A tryptophan sits beside a phenylalanine on a helix of the target, a DUF218 domain-containing protein from Gordonia, and offers its broad ring to the binder. The rest of the site includes a largely hydrophobic helical stretch with an arginine, and loops that carry more aromatic side chains.

The target sequence is: MVVVGAGVASPANADTGSTGSLGGGSSDLLTPNSQFLWQNPLGHYIVILGAKMGTFGQTPDVLARRLDVGAGLARSHPVNRVIVSGGNTWWLPVPEAQFMNIGLMRRGVPFWQMVNEAGSTSTVQNATNTVRMLKAMGASGAIIVTNGFHMPRAMNDFRAAAAKQHARLDLRTAYA

The starting design is a three-helix minibinder of 68 residues: MKEKDRKEIKRLFKKHGIPEKIAKSAALAADGNASMEEKLKANQEILDGFDKLEKDLAALAEEEKREQ

Predicted structure:
């Protein structure tokens, strides 16, 4: 039992997913989300939900936090793929997903670990299209990365899409 | 948003070759014969291009503030 400074390593850290704030790599490895990804590296995905970009392509704070959390999971689990699910900001010449790709690359996640969902124009379409992708790729589960105030709506949309599409997905949460 | 700013943003993306660099990296990621060295180089080219783009976008954003 390791007690100094960090207390006892505990399974109770299960659903936070906020791994970027800690210097201890072993505590990240003990979280239920980390164990979930290890259980099925090819079938369990990390899904990061986008947010509206700033006028000149700035990354808003809410999206930066989602990218921090998602990148922390992705860096520790290089076989598990990351789906970035963003919409379109009409005045930008590229989808929001590409800004998210860059943000993850700067956080140490290589481009080839990412899969883009970029054809959506609404949060319902984001969930529908992402579940369709997960099903087509043979996925059995995913961790949804978003902020606490958006998580209930996101999970409702993803569970509804999974039910409609008859996709049997174990859906977990990582709060940014 | 002003139309001149929108046009300038489009020009800056083209100036730094962002769509082309992303397309190259995506093609290499799908290529079963591409080496890890090729993939890493393409990845770095994207990062380098975006670093330059973001400096230009920041300058544009600062210029817009002064005009307000």
């Amino acid at each position: 039992m390791v007690v100094v400074g960090a207390g006892v390593a505990s399974p109770a850290n299960a659903d936070t997913g906020s791994t970027g704030s800690l210097g201890g790599g072993s505590s990240d490895l003990l979280t239920p989300n980390s164990q979930f990804l290890w259980q099925n590296p090819l079938g369990h995905y990390i899904v990061i939900l986008g947010a509206k970009m700033g006028t000149f392509g700035q990354t808003p704070d809410v999206l930066a936090r989602r990218l921090d959390v998602g990148a922390g999971l992705a860096r520790s689990h290089p076989v598990n793929r990351v789906i970035v699910s963003g919409g379109n900001t009409w005045w930008l010449p590229v989808p929001e997903a590409q800004f998210m790709n860059i943000g993850l690359m700067r956080r140490g996640v290589p481009f080839w670990q990412m899969v883009n969902e970029a054809g959506s124009t609404s949060t319902v379409q984001n969930a529908t299209n992402t579940v369709r992708m997960l099903k087509a790729m043979g996925a059995s589960g995913a961790i949804i990365v978003t902020n606490g105030f958006h998580m209930p709506r996101a999970m409702n949309d993803f569970r509804a899409a999974a039910a409609k599409q008859h996709a049997r997905l174990d859906l977990r949460t990582a709060y940014a | 948003m002003k139309e001149k700013d929108r046009k300038e943003i489009k020009r800056l993306f083209k100036k730094h070759g962002i769509p082309e660099k992303i397309a190259k990296s995506a093609a290499l990621a799908a290529d079963g014969n591409a080496s890890m060295e090729e993939k890493l180089k393409a990845n770095q080219e994207i990062l380098d291009g975006f670093d330059k783009l973001e400096k230009d976008l920041a300058a544009l954003a600062e210029e817009e503030k002064r005009e307000q």

All structures and effects described here come from computation, not from experiment. Each round mutates the parent sequence, meaning the best binder so far, and is judged against it.

Would L47Y help or hurt the interaction with the target? It is predicted to hurt. On the binder's third helix, L47 rests against the target's M105. Tyrosine keeps that contact and adds a hydrogen bond to the M105 backbone, but elsewhere binder M1 loses target W91 and binder R6 loses target W90. The larger ring may shift the binder at a cost the new bond cannot repay.

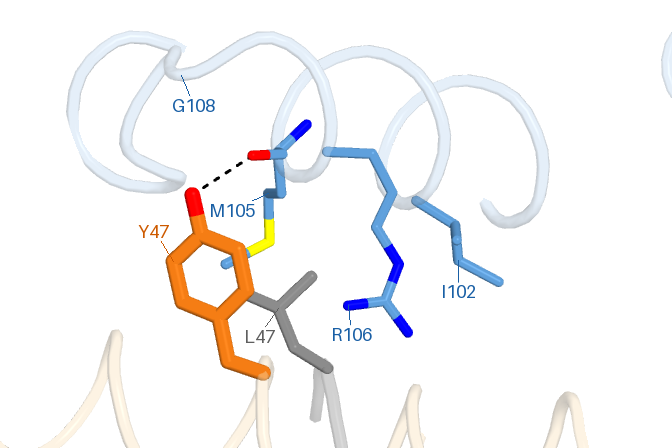
L47Y is shown near target M105 and R106, with the old side chain in gray, the new one in orange and target residues in blue. Each close-up shows one of several predicted models, with close polar atoms joined by dashes; the text counts only contacts that most of the models share.

What happens to binding when the binder carries F13L? Predicted binding deteriorates. F13, on the first helix, lies against the target's P93, V94 and F99, whereas leucine only grazes P93. Binder K10 picks up P93, and binder R6 loses target W90. Leucine is hydrophobic too, but it seems too small to cover this patch.

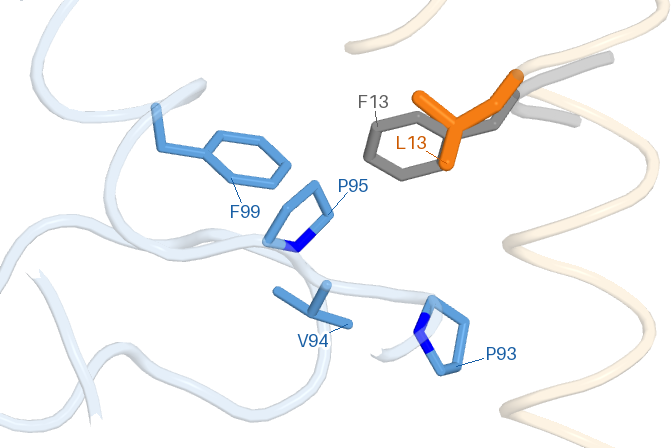
F13L is shown with target P93, V94 and F99.

Can F13Y+E54S be regarded as beneficial for engaging the target? No, it is predicted to be highly detrimental. The pair adds a hydroxyl to the ring facing target P93, V94 and F99, and removes the third-helix glutamate that forms a salt bridge with target R106. The variant cannot be placed reliably on the target, so its contacts are unknown and neither mutation can be singled out.

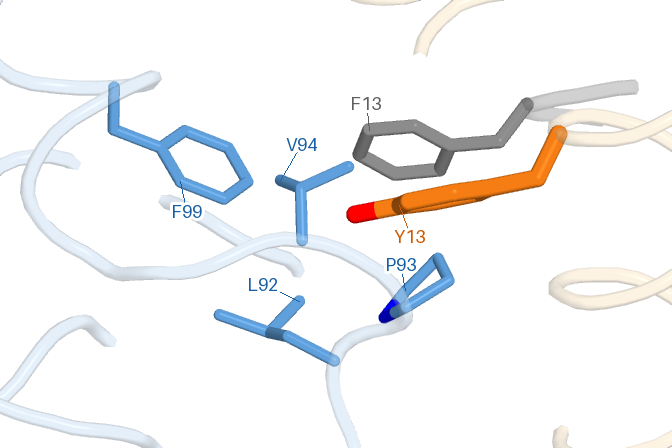
F13Y is shown near target P93, V94 and F99, with the variant laid onto the parent's pose.

Does R6H+A26H damage binding to the target? It doesn't; modelled binding is about level, and the parent sequence stays. On the first helix, histidine lies against the target's W90 and W91 as arginine does, plausibly because both offer a flat group to the rings. On the second helix, H26 makes fuller contact with target F111 than alanine does, with no net gain for the pair.

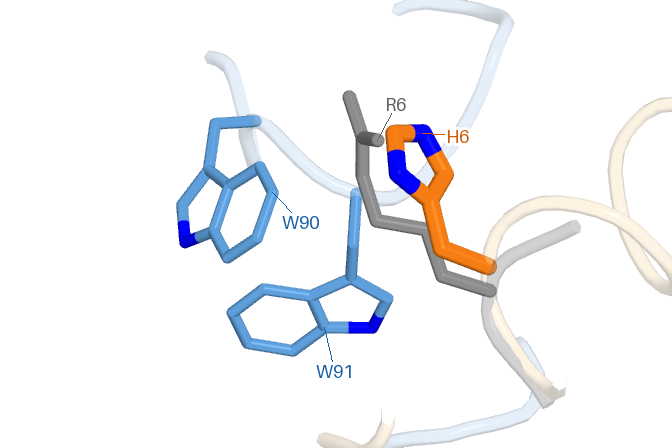
R6H is shown beside target W90 and W91.

Would D5Y help or hurt the interaction? It is predicted to help greatly, and Y5 enters the parent sequence. The contacts do not explain why: the first-helix aspartate sits against target F56, while the tyrosine only brushes it. Removing a negative charge from beside a hydrophobic ring may be the benefit, since a carboxylate is costly to strip of water.

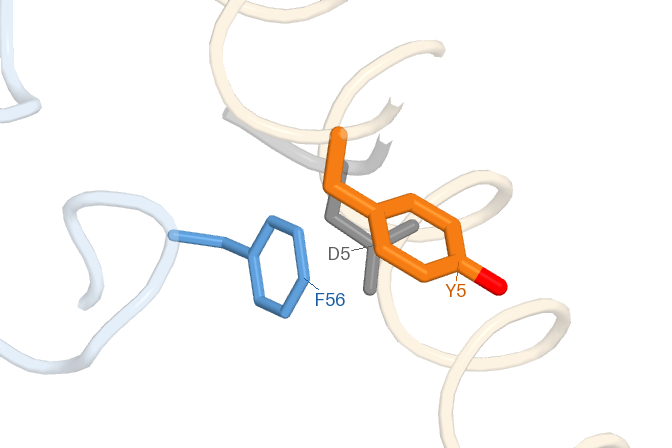
D5Y is shown beside target F56.

What happens to binding with I9R+L60F? It is expected to deteriorate sharply. I9, on the first helix, touches the target's F56 and P93, while arginine meets target F99 instead. On the third helix, L60 also leans on F56, but phenylalanine finds no lasting contact. Binder E64 loses F56 too, and binder M1 loses target W91. Uncovering F56 is a likely cause, though this round cannot divide the blame.

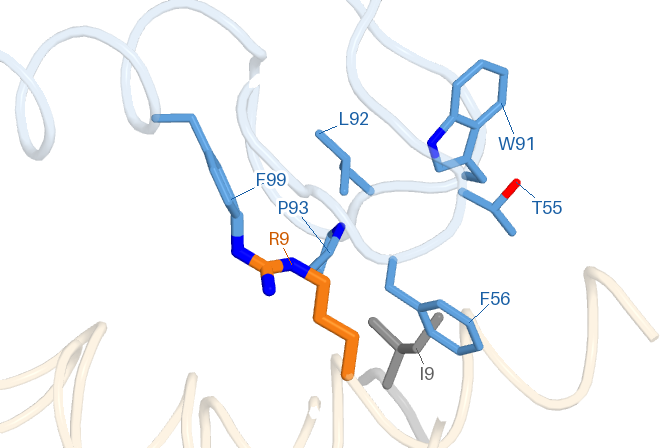
I9R is shown among target F56, P93 and F99.

Can M1Y+E54Q be considered beneficial? No, the prediction is far worse. In the binder's opening loop, M1 touches target W91, whereas tyrosine has no stable partner. Q54 has roughly the shape of glutamate without its charge, and the salt bridge to target R106 fades to a glancing touch. Either loss could matter, and new contacts from binder K2 to target W91 and binder L57 to target F56 do not compensate.

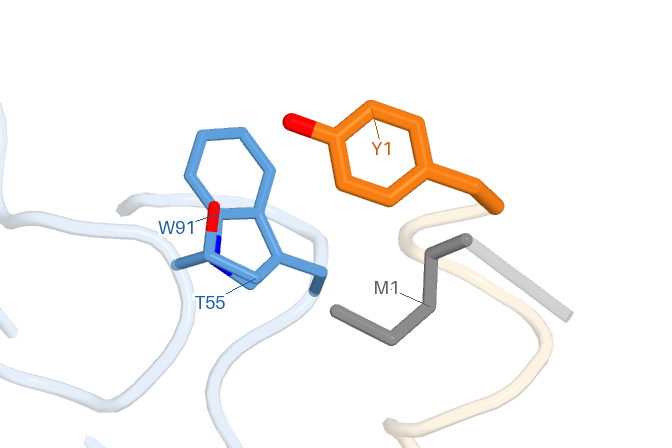
M1Y is shown with target T55 and W91.

Does K39L damage binding? It does; predicted binding suffers. At this third-helix position, both lysine and leucine lie against target W112, but binder S25 loses its contact with target F111. A more hydrophobic side chain is apparently not enough here, perhaps because leucine disturbs the fit of the current neighbours.

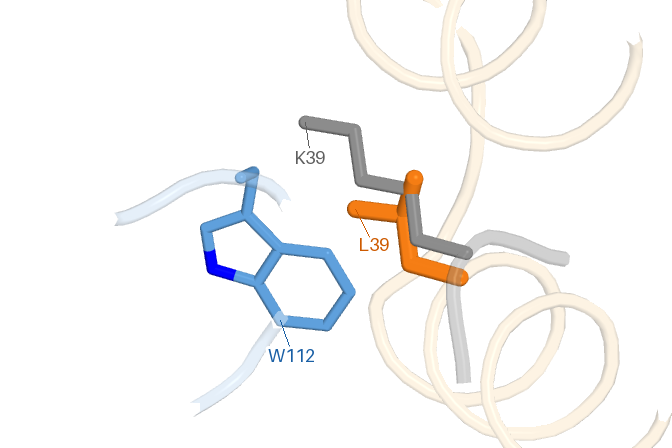
K39L is shown beside target W112.

Would R6H+A26I help or hurt? Neither, really: the prediction is about the same, and neither mutation is kept. H6 again preserves the contacts with target W90 and W91. At binder position 26, a faint touch on target F111 gives way to a faint touch on target Q98, which suggests that this position lies at the margin of the interface.

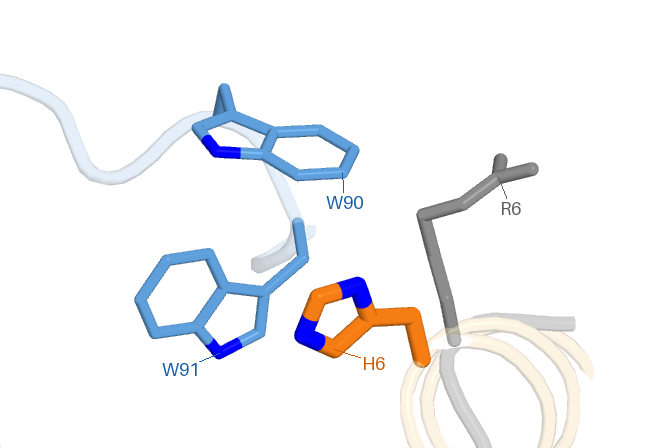
R6H is shown with target W90 and W91.

What happens when the binder carries L60F alone? Computed binding deteriorates sharply. Leucine's contact with target F56 disappears, and the new ring settles on no target residue. Binder E64, R6 and F13 lose target F56, W90 and P93, respectively, although binder Y5 gains target T55 and binder K10 gains P93. Leucine's shape probably fits better beside F56. This mutation could account for the result of I9R+L60F, leaving the effect of I9R unresolved.

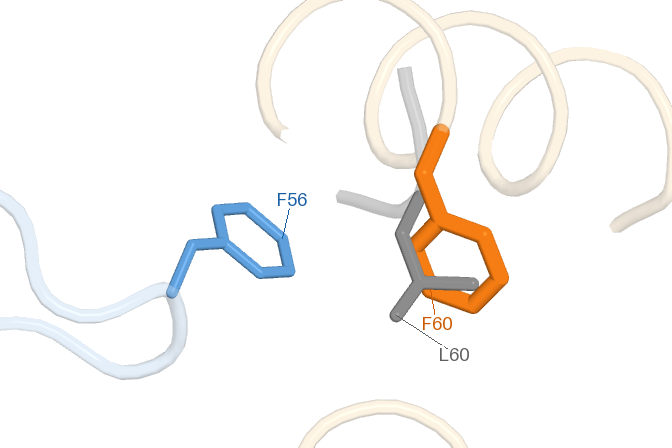
L60F is shown beside target F56.

Can K39Q be regarded as beneficial for engaging the target? No, it is predicted to be detrimental. Glutamine rests on target W112 just as lysine does, so the contacts offer no explanation. Lysine's long hydrocarbon stem or its positive charge may suit the tryptophan ring better than a neutral amide.

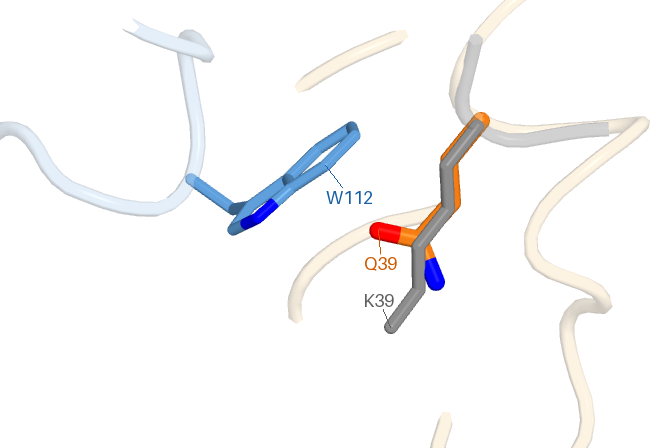
K39Q is shown beside target W112.

Does E54K damage binding to the target? It does; modelled binding suffers badly. The salt bridge with target R106 is gone, and lysine finds no lasting partner, although binder K10 gains target P93. Since position 54 changes alone here, this is the clearest sign that the arginine favors an opposite charge. A second positive charge may add repulsion as well.

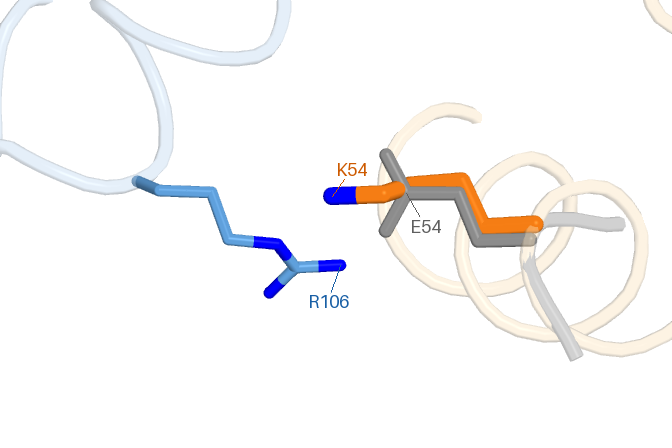
E54K is shown beside target R106.

Would K39L+N43Q help or hurt the interaction? It is predicted to help greatly, and both mutations join Y5 in the parent sequence. N43, a helical turn from position 39, touches target M105 and hydrogen bonds to the backbone of target F111. Glutamine, longer by one carbon, keeps both interactions and also lies against F111 and W112. L39 retains W112 and adds F111. Binder A29 and A42 close in on F111 too, and binder I46 reaches target I102.

Because K39L alone fares worse than the same parent sequence, adding N43Q is what turns the result around, probably by letting the binder fit more snugly around the two rings. Whether glutamine needs the leucine is unknown, as N43Q is not tried alone.

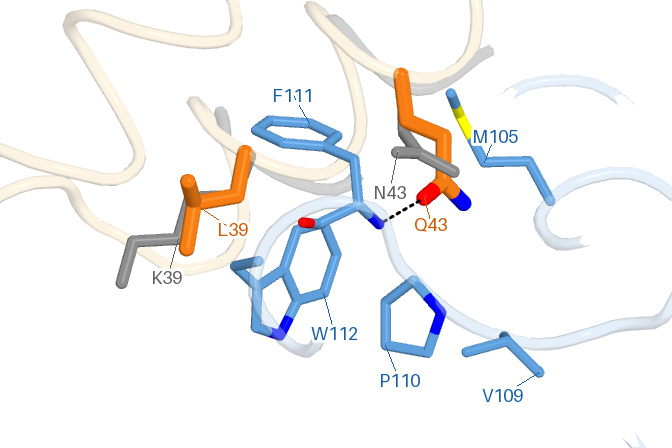
K39L+N43Q is shown with target M105, F111 and W112.

What happens to binding with R6M+L39I? It is predicted to deteriorate severely. M6 keeps arginine's contacts with target W90 and W91, but I39 loses leucine's hold on target F111 and W112. Binder S25 and A29 also come away from F111, and binder I9 from target P93. The contacts cast suspicion on isoleucine, which branches closer to the backbone than leucine, but R6M may contribute.

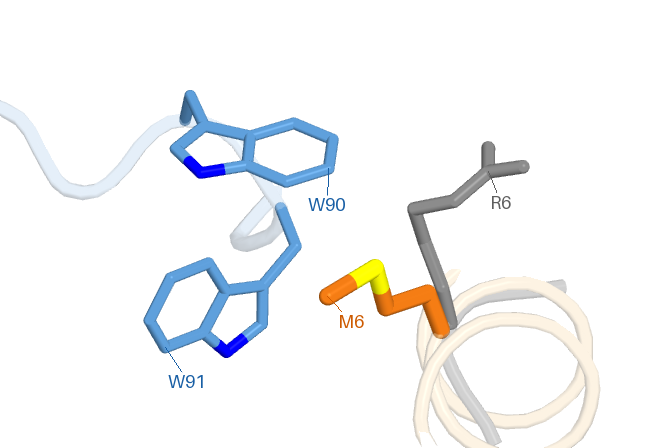
R6M is shown beside target W90 and W91.

Can L47R+E54S be considered beneficial? No, it is expected to be very detrimental. In the parent sequence, L47 covers target M105 and E54 pairs with target R106. The variant has no trustworthy placement from which to read new contacts. Adding a positive charge near R106 while removing a negative one is plausibly unfavorable, but the two effects cannot be separated.

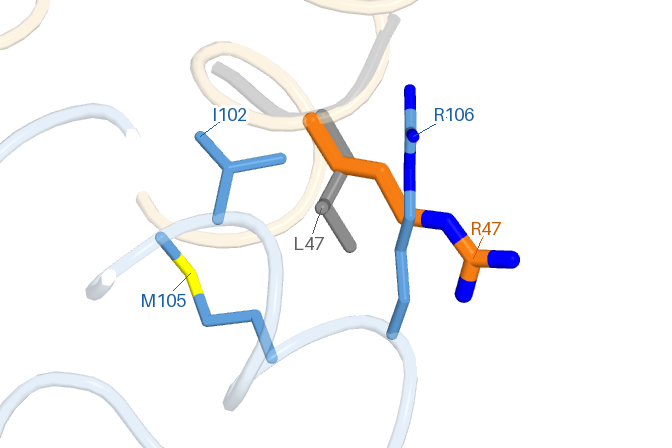
L47R is shown near target I102, M105 and R106.

Does R6Y+L60Y damage binding? It does; computed binding suffers. Both tyrosines keep the old partners, target W90 and W91 for position 6 and target F56 for position 60. Binder K2, E3 and Y5 gain target W91, W90 and T55, respectively, while binder M1 loses T55 and W91 and binder Q43 loses target W112. The rings may nudge the binder into a poorer fit, though neither can be blamed individually.

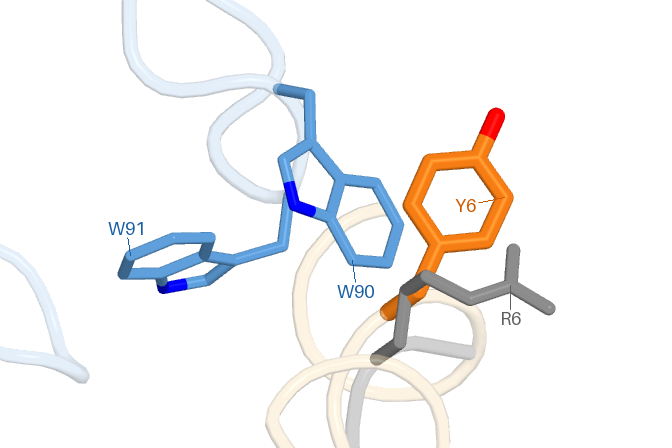
R6Y is shown beside target W90 and W91.

Would L39V help or hurt the interaction? It is predicted to hurt a great deal. Leucine spans target F111 and W112, whereas the shorter valine merely skims W112. Binder A29 and A42 lose F111, and binder Q43 loses W112. Valine branches next to the backbone, as isoleucine does, so this cluster seems to depend on leucine carrying its bulk farther out.

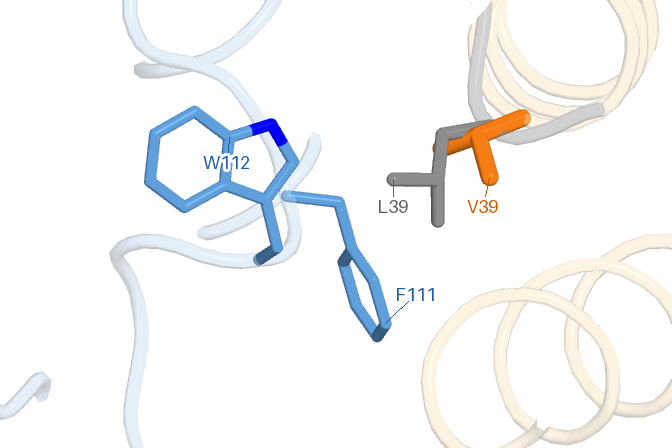
L39V is shown with target F111 and W112.

The best design overall carries D5Y+K39L+N43Q and is predicted to bind far better than the start, with a confidently modelled interface. Its sequence is: MKEKYRKEIKRLFKKHGIPEKIAKSAALAADGNASMEELLKAQQEILDGFDKLEKDLAALAEEEKREQ

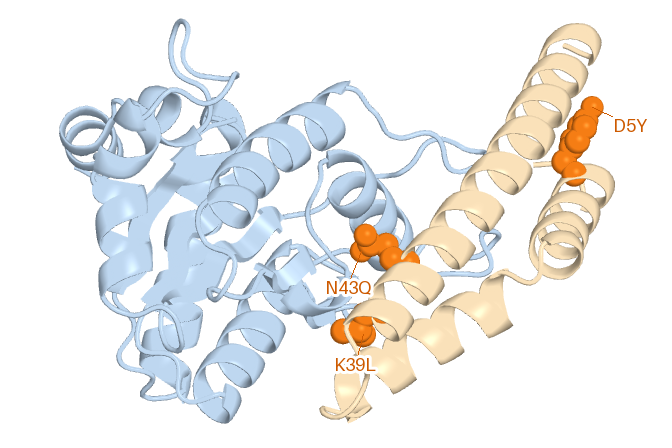
The whole final complex is shown with the target in pale blue, the binder in pale orange and the side chains changed by D5Y+K39L+N43Q as orange spheres.

The predictions favor a binder that fits closely around this target's aromatic rings. At target F111 and W112, they favor leucine at binder position 39 together with glutamine at 43, which combines packing with a backbone hydrogen bond. Around target F56, they favor tyrosine over aspartate at position 5, and leucine at 60. Binder position 13 does best with phenylalanine over target P93, V94 and F99, and position 47 with leucine against target M105. Binder I46 and F50 extend that hydrophobic surface in the model, though neither is varied.

At target R106, the predictions favor a negative charge at binder position 54, alongside the untested salt bridge from binder D51. Positions 6 and 26 appear more tolerant, accepting histidine at 6 with histidine or isoleucine at 26. The changes to avoid, on this computed evidence, are reversing or probably even removing the charge at 54, shrinking 13 to leucine, putting aromatic rings at 47 or 60, and placing a side chain that branches next to the backbone at 39.